The starting design is a helical minibinder of 69 residues, modelled against the nucleoside triphosphatase NudI from Nocardiopsaceae. Structure-based predictions, rather than experiments, are the source of every pose and binding effect described here.

Target sequence: MSAHVALLDGDGRAVLPAGEEPGDESLPGARVGFGDDPAEVARAAAGLPAQVAPVPCDVRAEAAVAEAAGGLVDVHIDRLYYTAPLAGADPAPRGRRVPVRAALALPARPAAAELAEEEPERPGPSLRRFSSYGVVTDPAGRILLSRIAPGFPGAGTWHLPGGGVDHGETPQAALRREVHEETGQRCGVGDLIALTHHRRTREPGPESTETDIYAVWAFFHAHVADPGPLRVVEVDGSTEDCNWFGAADLAHIPLSTTARRAFTELSRIGAPTR

Starting binder sequence: MLTEREKKLIAELEKIAKKASPEARAFIEEMIEKIKNGKLDESIKNMFDEMDEEELLDWFNFLGKLAEQ

Predicted starting complex, target first:
Amino acid sequence: MSAHVALLDGDGRAVLPAGEEPGDESLPGARVGFGDDPAEVARAAAGLPAQVAPVPCDVRAEAAVAEAAGGLVDVHIDRLYYTAPLAGADPAPRGRRVPVRAALALPARPAAAELAEEEPERPGPSLRRFSSYGVVTDPAGRILLSRIAPGFPGAGTWHLPGGGVDHGETPQAALRREVHEETGQRCGVGDLIALTHHRRTREPGPESTETDIYAVWAFFHAHVADPGPLRVVEVDGSTEDCNWFGAADLAHIPLSTTARRAFTELSRIGAPTR
Amino acid sequence: MLTEREKKLIAELEKIAKKASPEARAFIEEMIEKIKNGKLDESIKNMFDEMDEEELLDWFNFLGKLAEQ
Repeated sequence: MSAHVALLDGDGRAVLPAGEEPGDESLPGARVGFGDDPAEVARAAAGLPAQVAPVPCDVRAEAAVAEAAGGLVDVHIDRLYYTAPLAGADPAPRGRRVPVRAALALPARPAAAELAEEEPERPGPSLRRFSSYGVVTDPAGRILLSRIAPGFPGAGTWHLPGGGVDHGETPQAALRREVHEETGQRCGVGDLIALTHHRRTREPGPESTETDIYAVWAFFHAHVADPGPLRVVEVDGSTEDCNWFGAADLAHIPLSTTARRAFTELSRIGAPTR
Repeated sequence: MLTEREKKLIAELEKIAKKASPEARAFIEEMIEKIKNGKLDESIKNMFDEMDEEELLDWFNFLGKLAEQ
């Protein structure tokens, strides 16, 4: 996982600092370590003052080939992208000025440090997870939620459709897959709303009751233009039910921790609810 | 008869209602009425107990915005 920032000039164009060779242009960025705030990683990599808060704008999955003890291996890298004002950088980078979408589309060349195994901060089991969640709407302005099945944390509460990003999968593809598996709906994934991070120590996990957990959650707008029959498609999964909720109905259902965090975050940053 | 828990929830909801938008306030007042009449589900009261004042306000503001659509 790495975090990068596009530094925007007064015209809203991204600056691409020159690399050592033609075509080596890249955005400032660095590896996101276990427990790091990805926005702070991006801010520091760009030399921005501590009071500058980079704004999340995109996420991508990338594949790389790395040398390991047994030869070459394929690795999956999740890349988090932010924007920030150029005026705050020191030294201010020089380079081509391009539309932000072109800067975000550049292939990234992983540094050796990005491909190296992460050294554990403490002994014992750890779990790093990257997940995608959606505020999924329909033309009537309803929100799609799924109910957690018995035997899972948060059983009987309603949460945003979503889940873990699989190896080789983009966060947007993960969200489309999870929406379909949990609700039978086919959505278009829209803009990234938020990126959050969470660190918890000594938690019950799949390997022990004392697992360190570091999670990064990506929240997207998503839309189902033509709602079909609701059904839980996945078998033996964590979802027992799904439904559409308008505001009046939504007020009267118990929400999971994930859903509460998402709605609190969206309301706090003033993100669109349409 | 209201429990001490229910009195505390009503006090918190009344406090955030002063900061809420008109649409959000309508939802908060509905919750207060339901608590007073013994009609608010236990699961919803449990959810509110897990939220601080800022989270509750943000939640009702979100509902208010959603209802404006």

The binder sits against the target's C-terminal region. Its second helix (Phe27, Glu30, Met31, Lys34) meets target Ala247, Ala251 and His252. Its third helix (Ser43, Ile44, Met47) follows the target from His252 to Leu255, and binder Glu50 forms a salt bridge with target Arg260. Its fourth helix lays Trp59, Phe62, Leu63 and Leu66 over a largely nonpolar patch that includes target Ile143, Leu250, Leu255 and Phe263. This design serves as the current lead, and all substitutions are made in the binder.

The first design changes phenylalanine 27 and leucine 63 to tyrosine, with a large predicted loss. In the lead, Phe27 packs on target Ala247 and Ala251, and Leu63 on Leu250 and Ala251. The variant has no reliable pose, so its contacts are unknown. These small or nonpolar target side chains may accommodate hydroxyl groups and added bulk poorly.

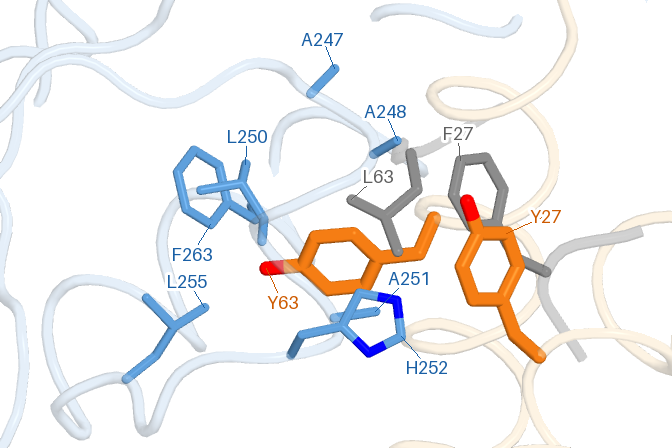
Phenylalanine 27 and leucine 63 to tyrosine near target Ala247, Leu250 and Ala251, with old side chains in gray, new ones in orange and target residues in blue. These views use one predicted model apiece and draw its polar contacts as dashes; the discussion ignores those that don't recur across predictions.

With methionine 31 to tyrosine and isoleucine 44 to tryptophan, computed binding goes down sharply. Met31 lies against target Ala251 and His252, and Ile44 against His252, Ile253 and Pro254. Two large rings could crowd this shared stretch, although the variant cannot be placed well enough to tell.

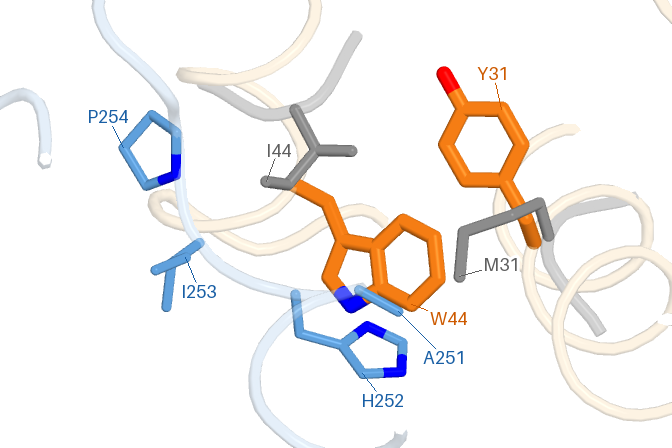
Methionine 31 to tyrosine and isoleucine 44 to tryptophan, overlaid on the earlier pose beside target Ala251 to Pro254.

Combining lysine 34 to arginine with leucine 63 to methionine is predicted to impair binding severely. No dependable pose emerges. Arginine retains the positive charge beside target His252, while methionine replaces the branched side chain on Leu250 and Ala251 with a more flexible one. Both are mild changes, and the lead's contacts do not explain so large an effect.

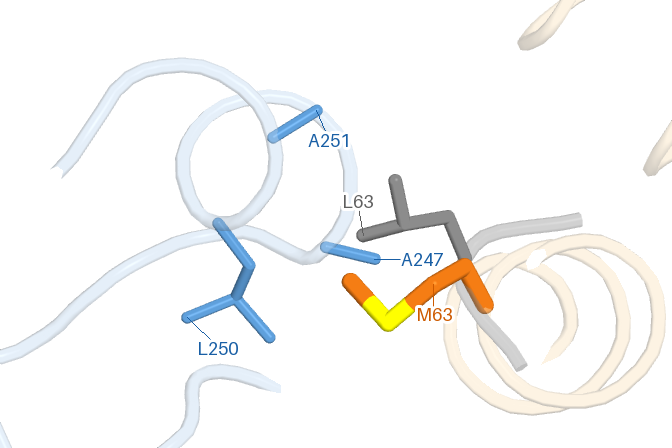
Leucine 63 to methionine beside target Ala247, Leu250 and Ala251.

Predicted affinity falls steeply with isoleucine 44 to valine and glutamate 55 to leucine. Valine offers one carbon less to the target's His252 to Pro254 segment, and leucine removes a charge from a fourth-helix position that only grazes target Thr264. The variant's placement is uncertain, and either substitution could be responsible.

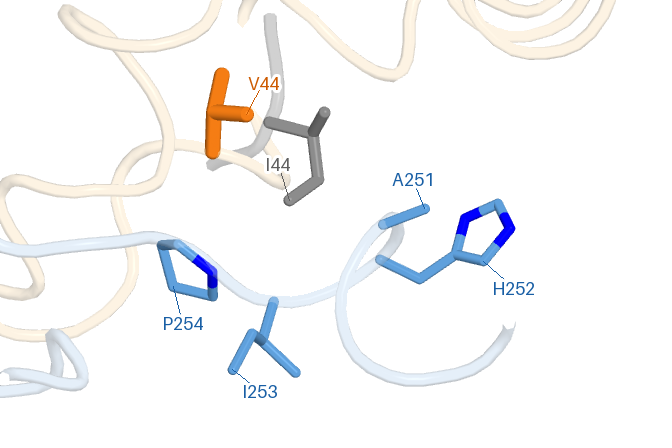
Isoleucine 44 to valine, overlaid on the earlier pose near target His252, Ile253 and Pro254.

Changing both methionine 51 and phenylalanine 62 to leucine gives a large predicted loss. Met51, in a binder loop, rests on target Arg260, and Phe62 packs against Phe263 and Thr273. Leucine keeps both positions hydrophobic but gives up reach at one and an aromatic face at the other. Shape may therefore matter, though there is no trustworthy pose to inspect.

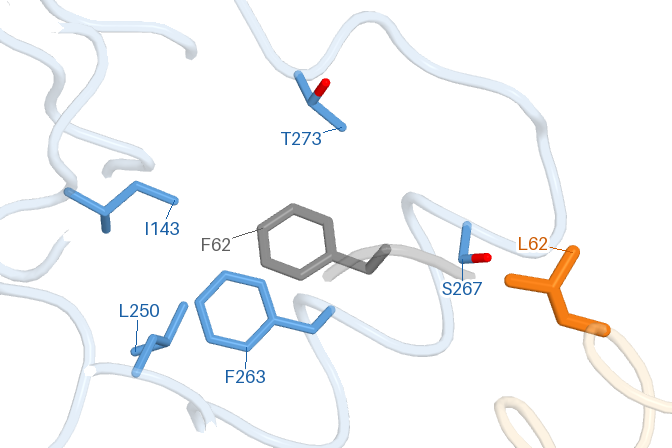
Phenylalanine 62 to leucine, overlaid on the earlier pose near target Phe263 and Thr273.

With lysine 34 to glutamate and glutamate 68 to glutamine, computed binding goes up. Lys34 only packs on target His252, whereas Glu34 also hydrogen-bonds to it, as a carboxylate readily can with an imidazole NH. Binder Glu30 loses its own bond to that histidine, and Met31 loses contact with target Ala251. Residue 68 makes no persistent target contact in either form, so Glu34 is the likelier contributor, although it is not tested alone. This design becomes the current lead, and both substitutions carry forward.

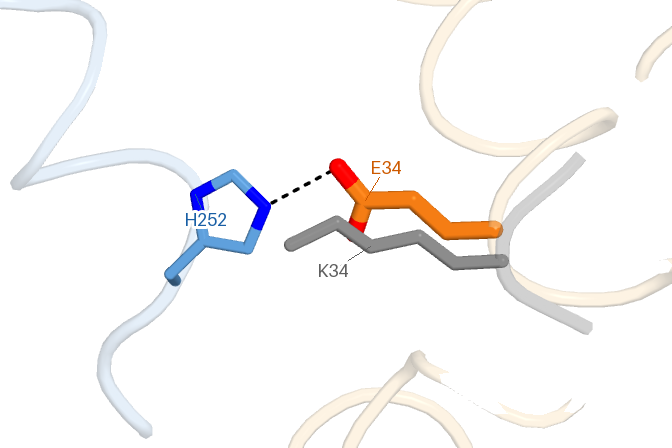
Lysine 34 to glutamate beside target His252.

Phenylalanine 62 to tyrosine, together with leucine 63 to lysine, is predicted to impair binding greatly. In the current lead, Phe62 covers target Phe263 and Thr273, and Leu63 covers Ala247, Leu250 and Ala251. The variant does not dock convincingly. Burying a hydroxyl and a positive charge on this mostly nonpolar surface would plausibly be costly.

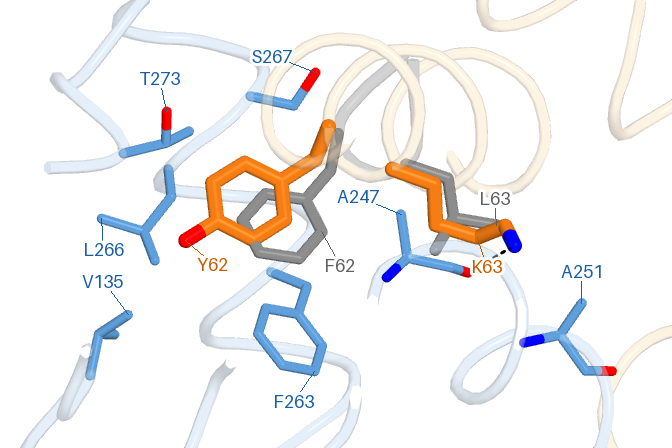
Phenylalanine 62 to tyrosine and leucine 63 to lysine near target Ala247, Ala251, Phe263 and Thr273.

A large predicted loss follows alanine 67 to phenylalanine with glutamine 69 to arginine. Ala67 just brushes target Ala247, while the lead's Gln69 hydrogen-bonds to target Arg274 and the backbone of Gly141. The new ring may lack room, or Arg69 may be repelled by Arg274. Without a credible pose, both remain conjectures.

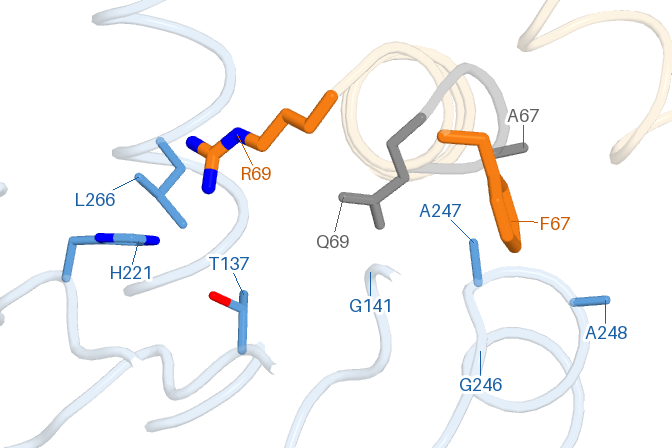
Alanine 67 to phenylalanine and glutamine 69 to arginine near target Gly141, Ala247 and Ala248.

Tryptophan 59 to tyrosine and glutamine 69 to threonine leave predicted affinity essentially unchanged. Trp59 spans target Leu250, Leu255 and Phe263, but the smaller Tyr59 keeps only Leu255. Thr69 packs on target Thr273 in place of the glutamine's hydrogen bonds. Meanwhile, binder Asp58 gains packing on target Ser267 and binder Lys65 bonds to its backbone, which may offset the losses. Neither substitution is kept.

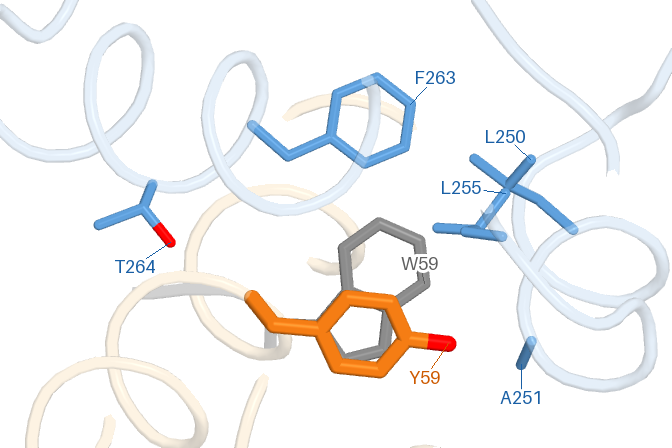
Tryptophan 59 to tyrosine beside target Leu250, Leu255 and Phe263.

When methionine 51 becomes aspartate and glutamate 55 becomes glutamine, computed binding goes down markedly. The lead's Met51 packs on target Arg260, and Glu55 lightly touches Arg260 and Thr264. Aspartate might seem a natural partner for arginine, yet no well-defined complex results. As with leucine at position 51, losing methionine's long, flexible side chain is one possible cause.

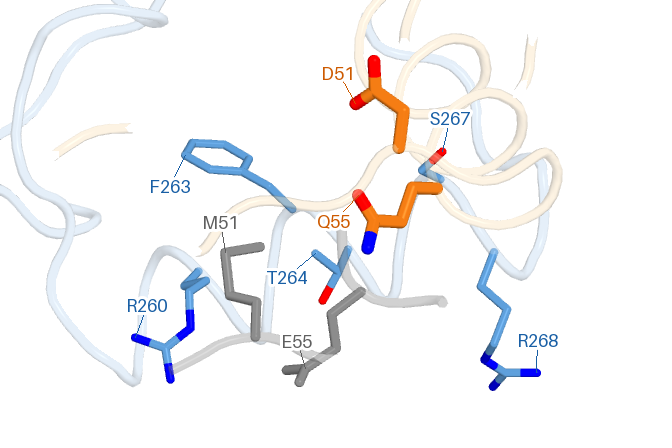
Methionine 51 to aspartate and glutamate 55 to glutamine, overlaid on the earlier pose near target Arg260 and Thr264.

For aspartate 58 to threonine with lysine 65 to methionine, predicted affinity falls. Asp58 packs on target Thr264 and Arg268 and makes a backbone hydrogen bond to Ser267, whereas Thr58 retains only the Thr264 contact. Residue 65 merely skims target Ser267 and Ala271 in either form. The reduced contact at position 58 is the more evident explanation.

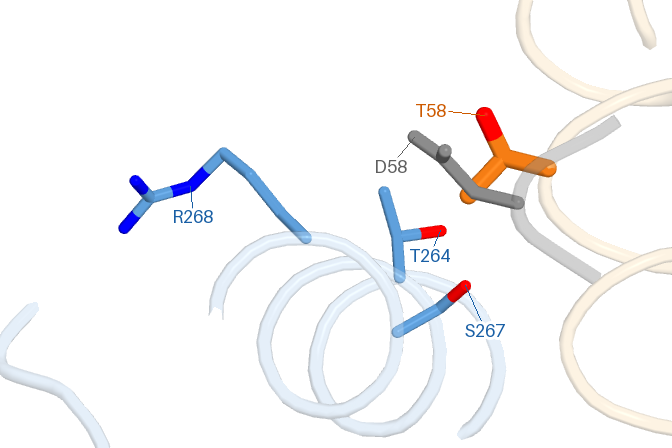
Aspartate 58 to threonine beside target Thr264, Ser267 and Arg268.

Methionine 31 to tyrosine and isoleucine 44 to tryptophan, now made in the lead carrying Glu34, again give a large predicted loss. Here Met31 contacts only target His252, while Ile44 still covers His252 to Pro254. The pose is once more unresolved, consistent with crowding around the histidine, but the two substitutions remain unseparated.

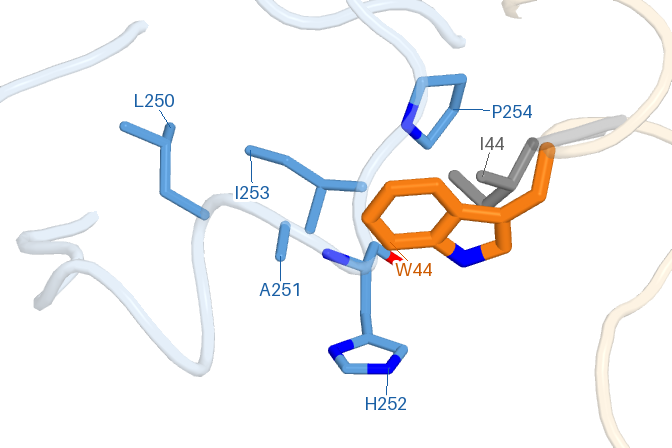
Isoleucine 44 to tryptophan, overlaid on the earlier pose near target His252, Ile253 and Pro254.

Lysine 19 to glutamate plus phenylalanine 27 to leucine is predicted to impair binding. Phe27 reaches target Ala247 and Ala251, but Leu27 holds no lasting contact, presumably because it is too short. Residue 19, in the binder's first helix, has no steady target contact before or after, though an indirect effect of its reversed charge is possible.

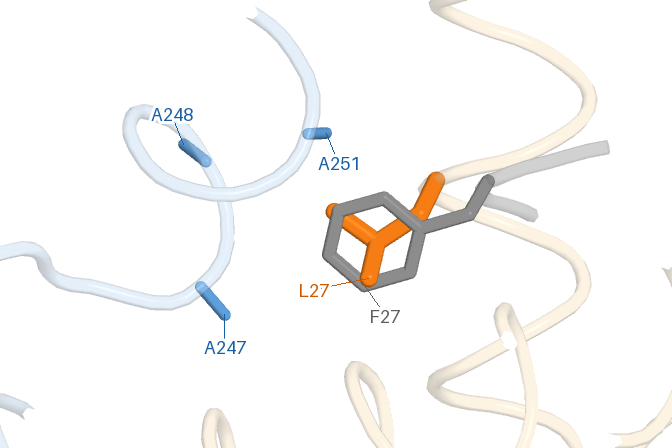
Phenylalanine 27 to leucine near target Ala247, Ala248 and Ala251.

Methionine 31 to histidine with lysine 65 to methionine yields a predicted gain. Where Met31 packs on target His252, His31 packs on Ala251 and hydrogen-bonds to its backbone. The compact ring can donate a bond that methionine cannot, and may fit where tyrosine does not. Met65 now packs on target Ser267, which lysine only grazes. Because Met65 also appears in the predicted loss with Thr58, His31 is a plausible driver, but neither is isolated. Both are kept in the new lead.

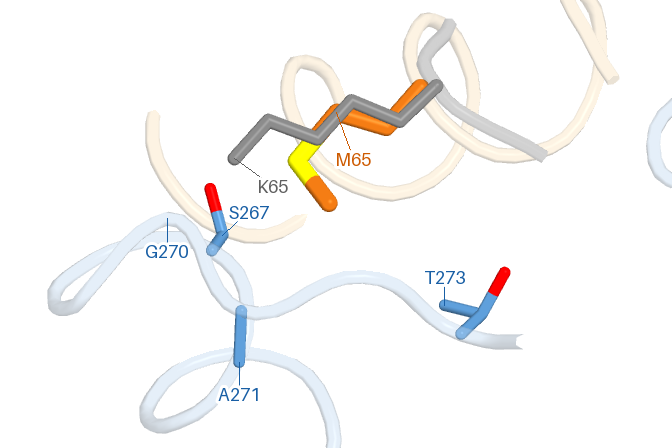
Lysine 65 to methionine near target Ser267, Gly270, Ala271 and Thr273.

This design is the best overall, with a confidently modelled interface and better predicted binding than the start. It carries methionine 31 to histidine, lysine 34 to glutamate, lysine 65 to methionine and glutamate 68 to glutamine.

Final binder sequence: MLTEREKKLIAELEKIAKKASPEARAFIEEHIEEIKNGKLDESIKNMFDEMDEEELLDWFNFLGMLAQQ

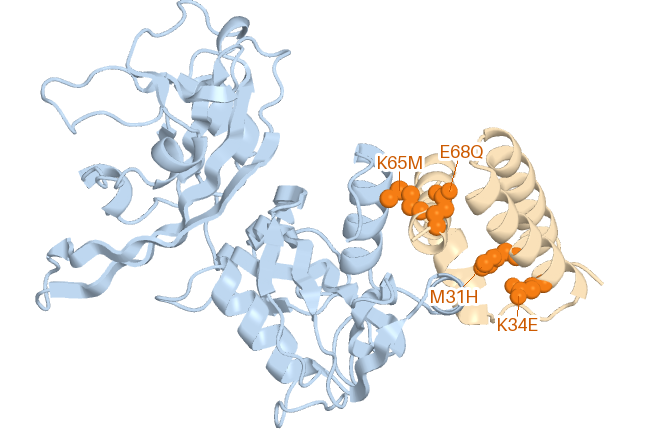
The whole final complex, with the target in pale blue, the binder in pale orange and side chains that differ from the start as orange spheres.

For this target, the predictions favor a closely fitted hydrophobic core. That means binder Phe27 over target Ala247 and Ala251, Ile44 and Met47 around Pro254, Phe62 against Phe263, Leu63 on Leu250 and Ala251, and Leu66 on Ile143. Position 59 accepts tryptophan or, at least alongside Thr69, tyrosine.

Around that core, they favor binder His31 bonding to the backbone of target Ala251, Glu34 bonding to His252, Glu50 and Met51 at Arg260, and Asp58 and Met65 near Ser267. They disfavor paired bulky rings at binder positions 31 and 44, added polarity at 62 and 63, shorter side chains at 27, 44, 51 or 62, and Phe67 together with Arg69. Since every design changes two residues, these preferences are inferences from pairs.